Side-chain recognition between a minibinder and a Paenibacillus DUF7674 protein

A histidine lies at the heart of the binding site on the DUF7674 domain-containing protein from Paenibacillus, offering a partner both its ring and its backbone. Around it are acidic side chains, small nonpolar patches and an outlying tryptophan.

Target sequence: MKYNELSKIFVNEFPQFRLNLIEHEALYEEVLNHVFFGDLNDYLIRLLRKNIETELLIRLFEFYERMELKGDTSVKEVLSCTILERLGDEKEILEIAYRYMGKTTRKASDNIERVWGRL

Starting minibinder, 66 residues: GETPDEAGQRELDYYIKRIKRIAAAAGLVPETLDEVEAALRRLEPGTSFLNDVLKYIAKLRRRAAQ

Here is the predicted structure of the unmutated complex.
Amino acid sequence: MKYNELSKIFVNEFPQFRLNLIEHEALYEEVLNHVFFGDLNDYLIRLLRKNIETELLIRLFEFYERMELKGDTSVKEVLSCTILERLGDEKEILEIAYRYMGKTTRKASDNIERVWGRL
Amino acid sequence: GETPDEAGQRELDYYIKRIKRIAAAAGLVPETLDEVEAALRRLEPGTSFLNDVLKYIAKLRRRAAQ
Repeated sequence: MKYNELSKIFVNEFPQFRLNLIEHEALYEEVLNHVFFGDLNDYLIRLLRKNIETELLIRLFEFYERMELKGDTSVKEVLSCTILERLGDEKEILEIAYRYMGKTTRKASDNIERVWGRL
Repeated sequence: GETPDEAGQRELDYYIKRIKRIAAAAGLVPETLDEVEAALRRLEPGTSFLNDVLKYIAKLRRRAAQ
């Protein structure tokens, strides 16, 4: 999984976000993955807070697990610096997210929380 | 309701807040955009993160100048 392929792989698996990618490319004239997935964080947080659309949450966190297992260095940075870092901002949300995290995603999250002293 | 300029400024403020949080964990207290950028480059939270955020900031400034 390469950084320059990440967003296309993502919207192929989650077609409901294809318009978000089209708008992003129109605005920035390239794909800035940290910005694209950063903008989606608000939606992710809303799903977790209400604990709704649990099938989508399962699939999203399966995708994040593949980012950590199969992603290049830059893809892993999107997971750690943008997605997981944001989840740790709100302890209640992070605890719900733990229900969905794969093994390596959880390991990465625990490392971030240890570094920030939020345990 | 929100104008494109207001949405752009809110997004910029969000990334500045994130960078300040990362810098604080490293004992840095950036207070200006230039100090935030310098902290980002020093901390190297990830080459892809640095590059994307700098491009994002540059794009917003270019649109604001139009």

The binder's first helix runs past target residues D39, V35, C81, E85, D89 and W116. Its third helix meets the target's histidine, H34, and the stretch leading up to it from L27. Every structure here is computed, and every binding outcome is inferred from those models without measurement. Each variant is compared with the parent, the best design so far.

1. As a result of F to S at position 49 and K to V at position 55, predicted affinity decreases. In the parent, binder F49 rests against target H34 and C81, while binder K55 lies along target L32 and pairs with E30. The variant cannot be placed reliably, and neither mutation can be blamed alone.

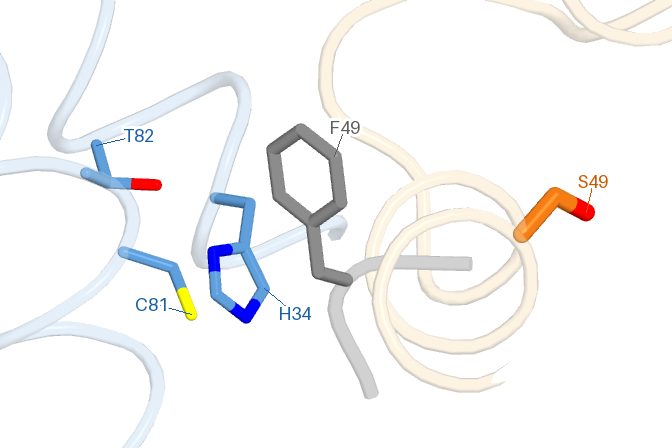
F to S at position 49, laid onto the parent's pose near target H34, C81 and T82, with the old side chain gray, the new one orange and target residues blue. The close-ups each come from a single predicted structure, whose polar contacts are dashed; the discussion ignores those that don't recur across predictions.

2. The mutant with D to E at position 52 looks like a wash in the prediction. Either acid hydrogen-bonds to target Y3 and the backbone of N33 and H34. The longer glutamate adds some packing without evident benefit, so the parent keeps aspartate.

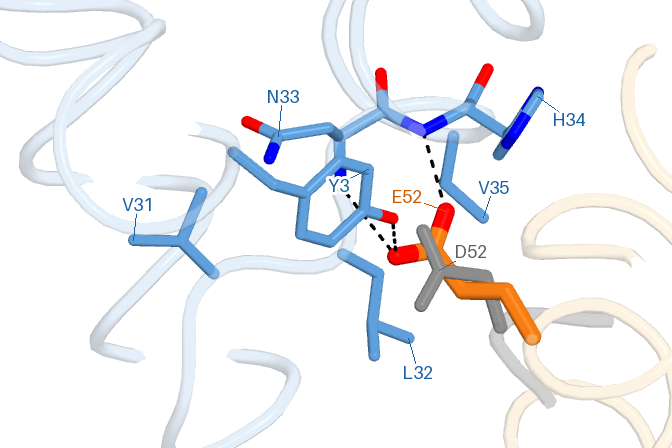
D to E at position 52, with target Y3, L32, N33 and H34.

3. K to Y at position 55 appears detrimental to predicted binding. Tyrosine cannot reproduce lysine's salt bridge to target E30, which may account for the loss, but the model is too uncertain to show where the ring goes.

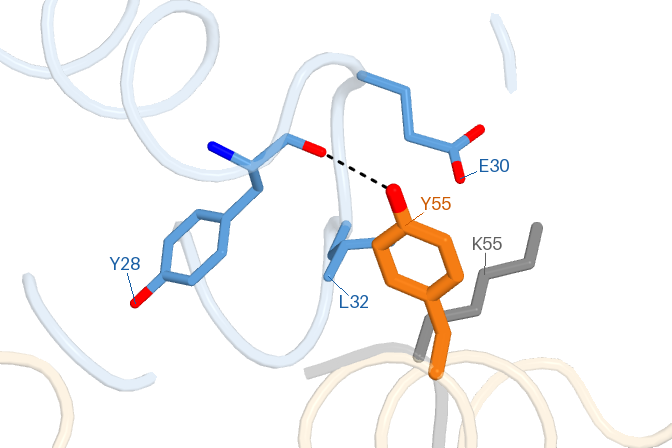
K to Y at position 55, with target Y28, E30 and L32.

4. With K to R at position 55, the modelled grip on the target neither tightens nor loosens. Arginine retains the charge that pairs lysine with target E30, but no dependable pose shows whether the pairing survives. Lysine stays.

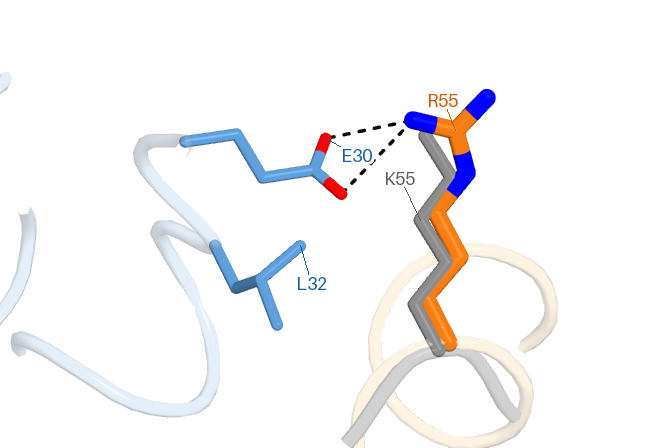
K to R at position 55, with target E30 and L32.

5. After P to N at position 45 and D to N at position 52, predicted affinity holds. Binder position 45, in a loop, makes no lasting contact in either form. Binder N52 keeps the hydrogen bonds to target Y3 and the backbone of N33 and H34, suggesting that they do not require a charge. Neither mutation is carried forward.

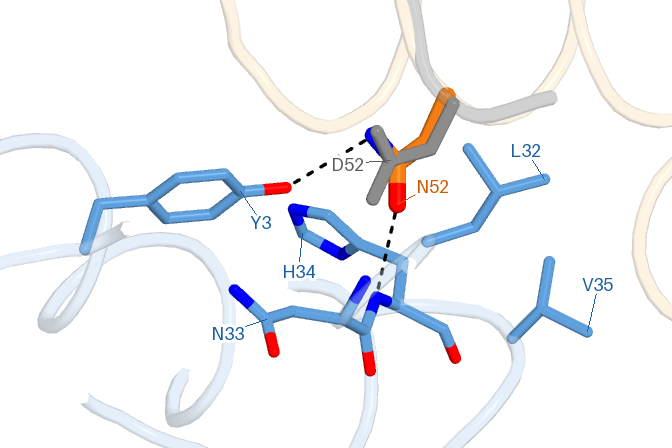
D to N at position 52, with target Y3, N33 and H34.

6. The mutant with E to Q at position 11 looks like a large improvement in predicted binding. The glutamate, on the binder's first helix, sits close to the like charge of target D39, whereas the neutral glutamine settles against target G38. Relief of repulsion probably contributes, and binder Y14 also gains hydrogen bonds to the backbone of target C81 and R86. This variant becomes the parent.

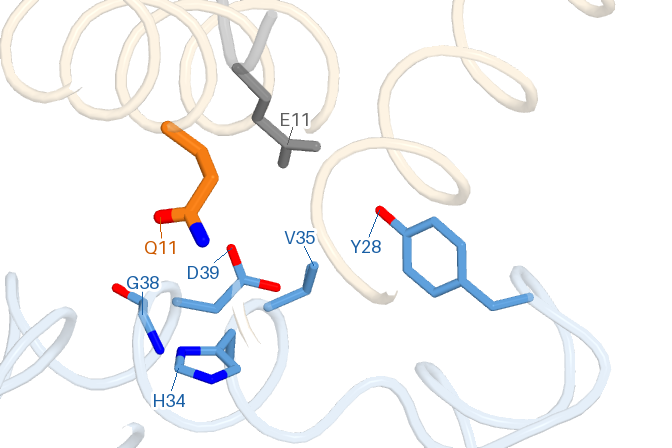
E to Q at position 11, with target V35, G38 and D39.

7. R to E at position 21 appears highly detrimental to predicted binding. The arginine forms salt bridges with target E85 and D89 and leans on W116, while glutamate holds no stable contact. Although target R118 is nearby, the acids seem to decide which charge belongs here.

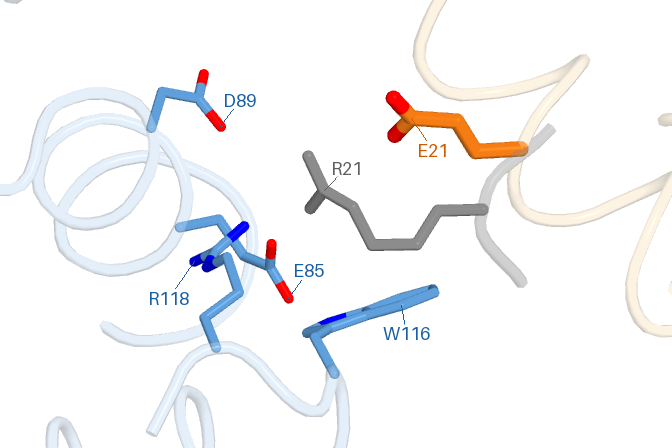
R to E at position 21, with target E85, D89, W116 and R118.

8. With Y to D at position 14, the modelled grip loosens sharply. The tyrosine lies against target R86 and hydrogen-bonds to the backbone of C81 and R86. Aspartate loses these contacts, probably because it is too short, and brings negative charge toward an acidic patch.

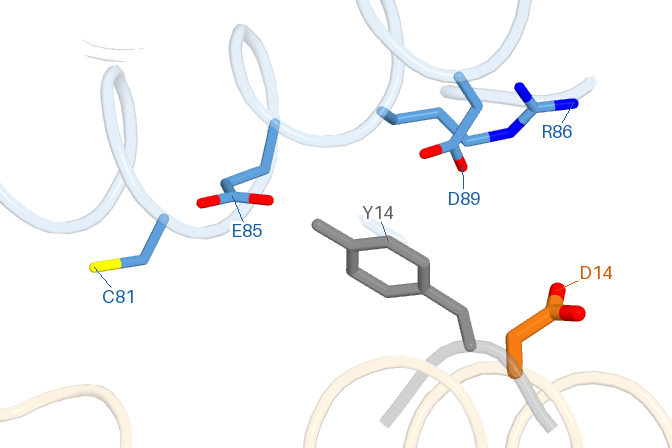
Y to D at position 14, with target C81, E85, R86 and D89.

9. As a result of F to W at position 49, predicted affinity decreases greatly. Tryptophan keeps the packing against target H34 and C81 and the backbone hydrogen bond to H34, though binder Y14 loses its bond to the target's R86 backbone. The larger ring may fit poorly, but its own contacts do not explain the drop.

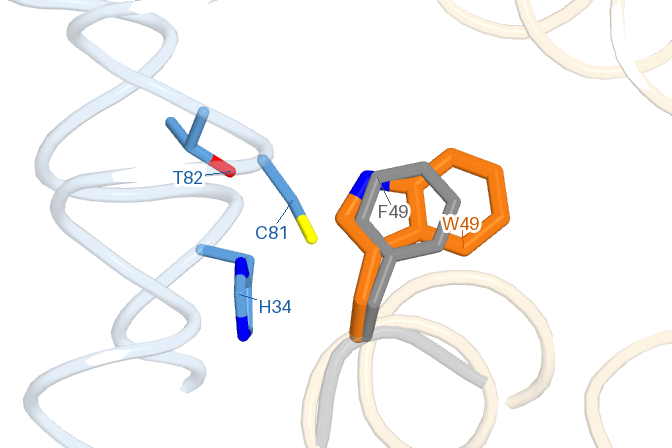
F to W at position 49, with target H34, C81 and T82.

10. The mutant with R to K at position 21 looks like a long step backward in the prediction. Lysine still touches target W116 but no longer bridges to E85 and D89, and binder K17 also loses its pairing with target D89. Positive charge alone seems insufficient without arginine's reach and broad guanidinium group.

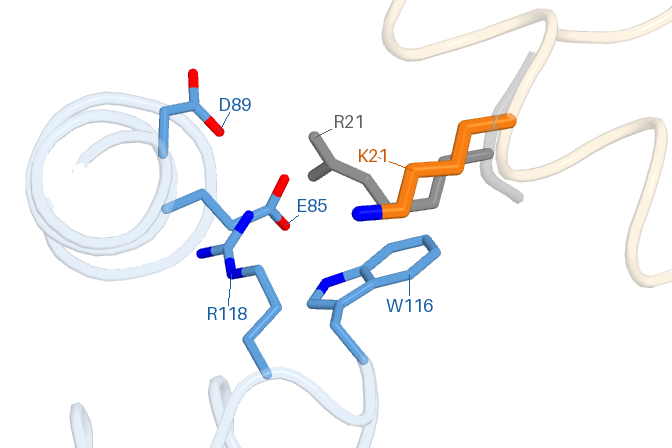
R to K at position 21, with target E85, D89 and W116.

11. Y to I at position 56 appears strongly detrimental to predicted binding. The tyrosine, on the binder's third helix, spans target Y28 and V35, while isoleucine reaches only V35. A side chain that branches close to the backbone may be the wrong shape to cover this patch.

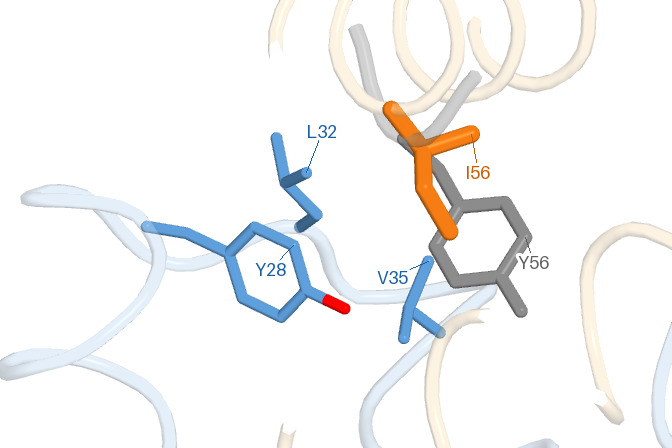
Y to I at position 56, with target Y28, L32 and V35.

12. With R to W at position 18 and S to K at position 48, the computed grip loosens greatly. Tryptophan gains contact with target W116 but gives up the salt bridge to E85. Lysine remains against target Y3 and S74 but loses serine's hydrogen bonds to H34, S74 and E77. Either loss could be responsible.

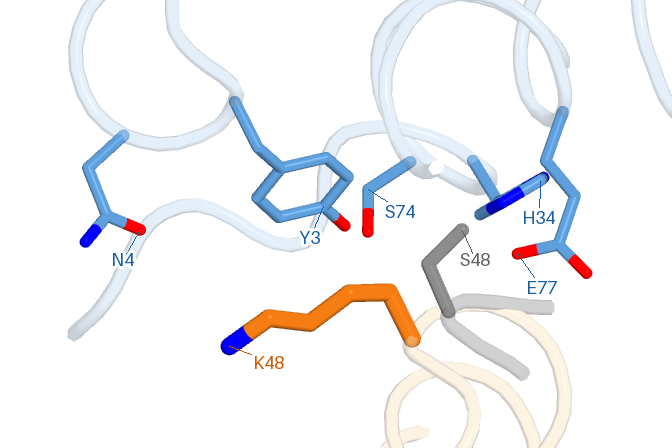
S to K at position 48, with target Y3, H34, S74 and E77.

13. As a result of R to L at position 18, predicted affinity falls steeply. Leucine still touches target E85, but it cannot form the salt bridge and no longer meets target C81. Nonpolar contact is apparently a poor substitute for the ion pair.

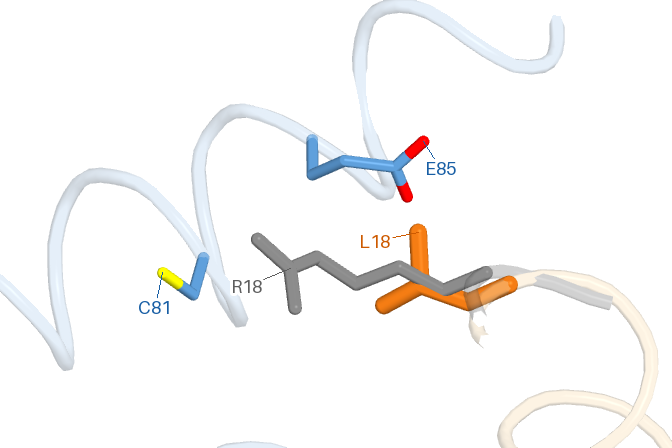
R to L at position 18, with target C81 and E85.

14. The mutant with Q to Y at position 11 looks like a major step backward in predicted binding. The ring extends contact from target G38 to H34 and V35, yet binder Y15 and Y14 lose hydrogen bonds to the target backbone at H34 and R86, respectively. The added bulk may unsettle the first helix.

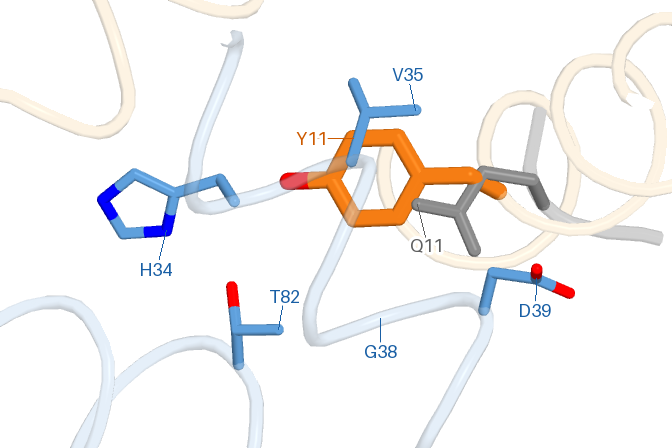
Q to Y at position 11, with target H34, V35, G38 and D39.

15. Y to L at position 56, together with R to E at position 62, appears beneficial to predicted binding. Leucine, unlike isoleucine, preserves contact with target Y28 as well as V35, while binder position 62 has no persistent contact before or after. Binder Q11 gains hydrogen bonds to target D39 and D42, and binder Y14 loses its bonds to the target backbone. The credit cannot be divided between the mutations, and both pass into the new parent.

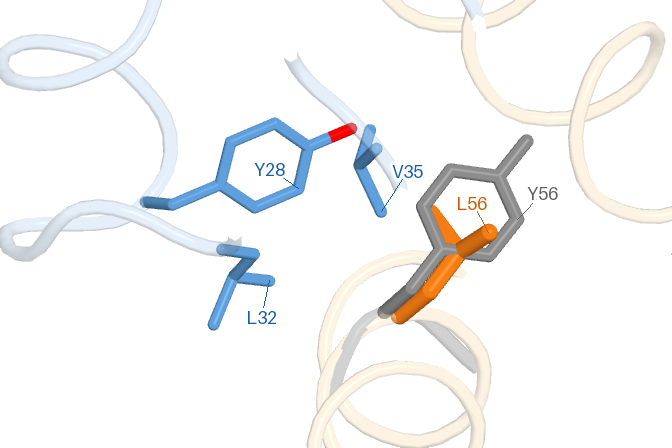
Y to L at position 56, with target Y28, L32 and V35.

16. With R to L at position 18 and R to S at position 63, the modelled grip loosens. Leucine again forfeits the salt bridge to target E85, and serine loses arginine's contact with target L27. The result agrees with trial 13, but the share due to position 63 is unknown.

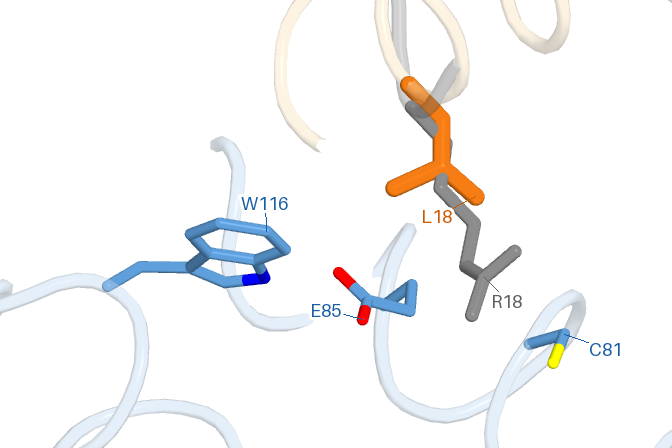
R to L at position 18, with target C81, E85 and W116.

17. As a result of K to R at position 55, predicted affinity decreases greatly. Like lysine, arginine lies along target L32 and pairs with E30, so the local contacts offer no explanation. Farther away, binder Q11 loses its hydrogen bonds to target D39 and D42. The contrast with trial 4 suggests that a conservative mutation's effect can depend on the parent.

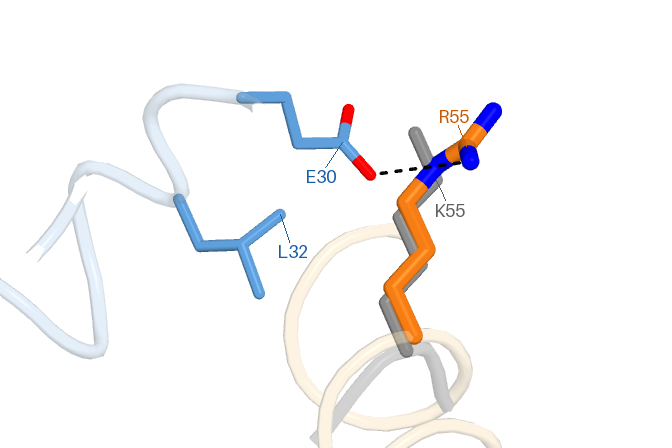
K to R at position 55, with target E30 and L32.

18. The mutant with Y to F at position 15 looks like an improvement in predicted binding. Without its hydroxyl, the ring gives up a hydrogen bond to the target's H34 backbone and contact with T82, but stays against H34 and now meets V35. A wholly nonpolar ring may suit this surface better, with no hydroxyl to strip of water. This variant becomes the parent.

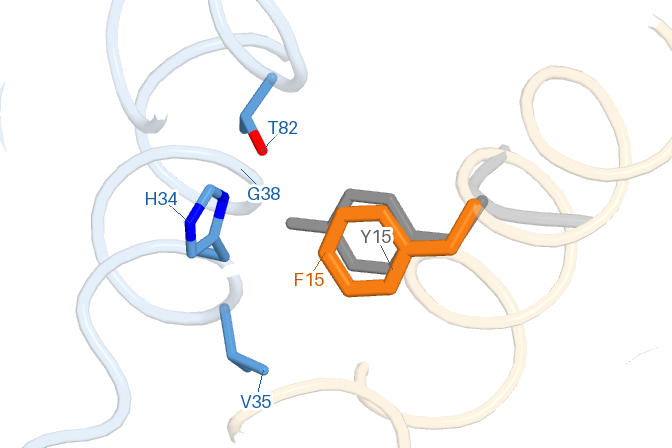
Y to F at position 15, with target H34, V35 and T82.

19. Q to A at position 11 appears severely detrimental to predicted binding. In the parent, glutamine hydrogen-bonds to target D39, D42 and the backbone of G38, whereas alanine only grazes V35 and D39. Being uncharged is apparently not enough, and the amide's own bonds seem to matter.

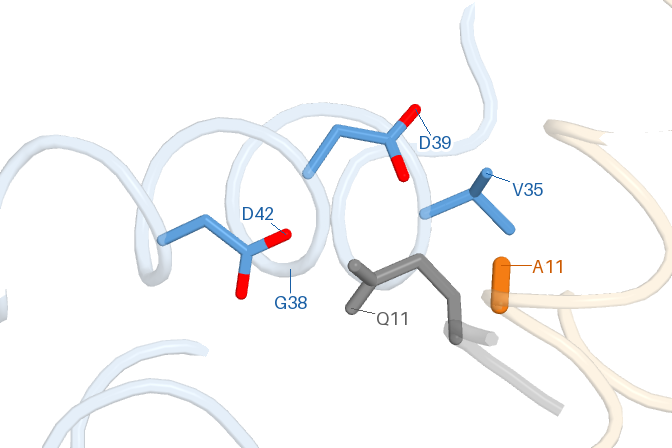
Q to A at position 11, with target V35, G38, D39 and D42.

The best design overall is the variant from trial 18, which carries E to Q at position 11, Y to F at position 15, Y to L at position 56 and R to E at position 62. It is predicted to bind far better than the starting design, and its interface is modelled with confidence.

Final sequence: GETPDEAGQRQLDYFIKRIKRIAAAAGLVPETLDEVEAALRRLEPGTSFLNDVLKLIAKLRERAAQ

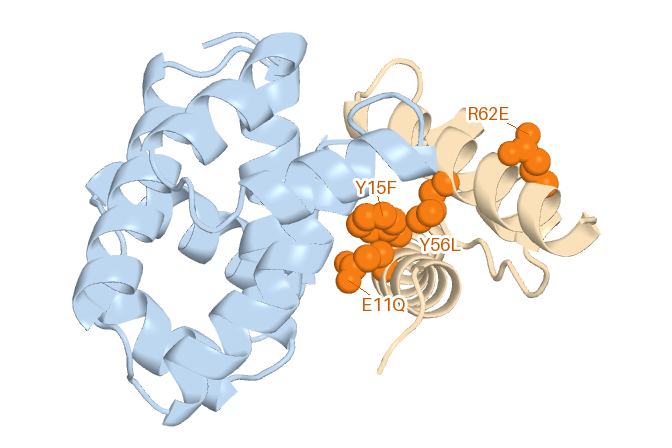
The whole final complex, with the target pale blue, the binder pale orange and the side chains that differ from the start as orange spheres.

On the binder's first helix, the predictions favor side chains that complement the target's acids. Glutamine suits position 11, beside target D39 and D42, and arginines suit positions 18 and 21, the former pairing with target E85 and the latter with E85 and D89. Aromatic rings fill the space between, with tyrosine at position 14 against target R86 and phenylalanine at position 15 against target H34 and V35.

On the third helix, they favor surrounding target H34 with serine at position 48, phenylalanine at position 49 and a hydrogen-bonding acid or amide at position 52, although the serine is never tested alone. Lysine is preferred at position 55, beside target E30, and position 56 seems to need a side chain, such as leucine, that covers target Y28 and V35.

The predictions argue against acids at binder positions 11, 14 and 21, alanine or a bulky ring at position 11, nonpolar residues at position 18 and isoleucine at position 56. Even close substitutes, namely lysine at position 21, tryptophan at position 49 and arginine at position 55, can carry a large predicted cost.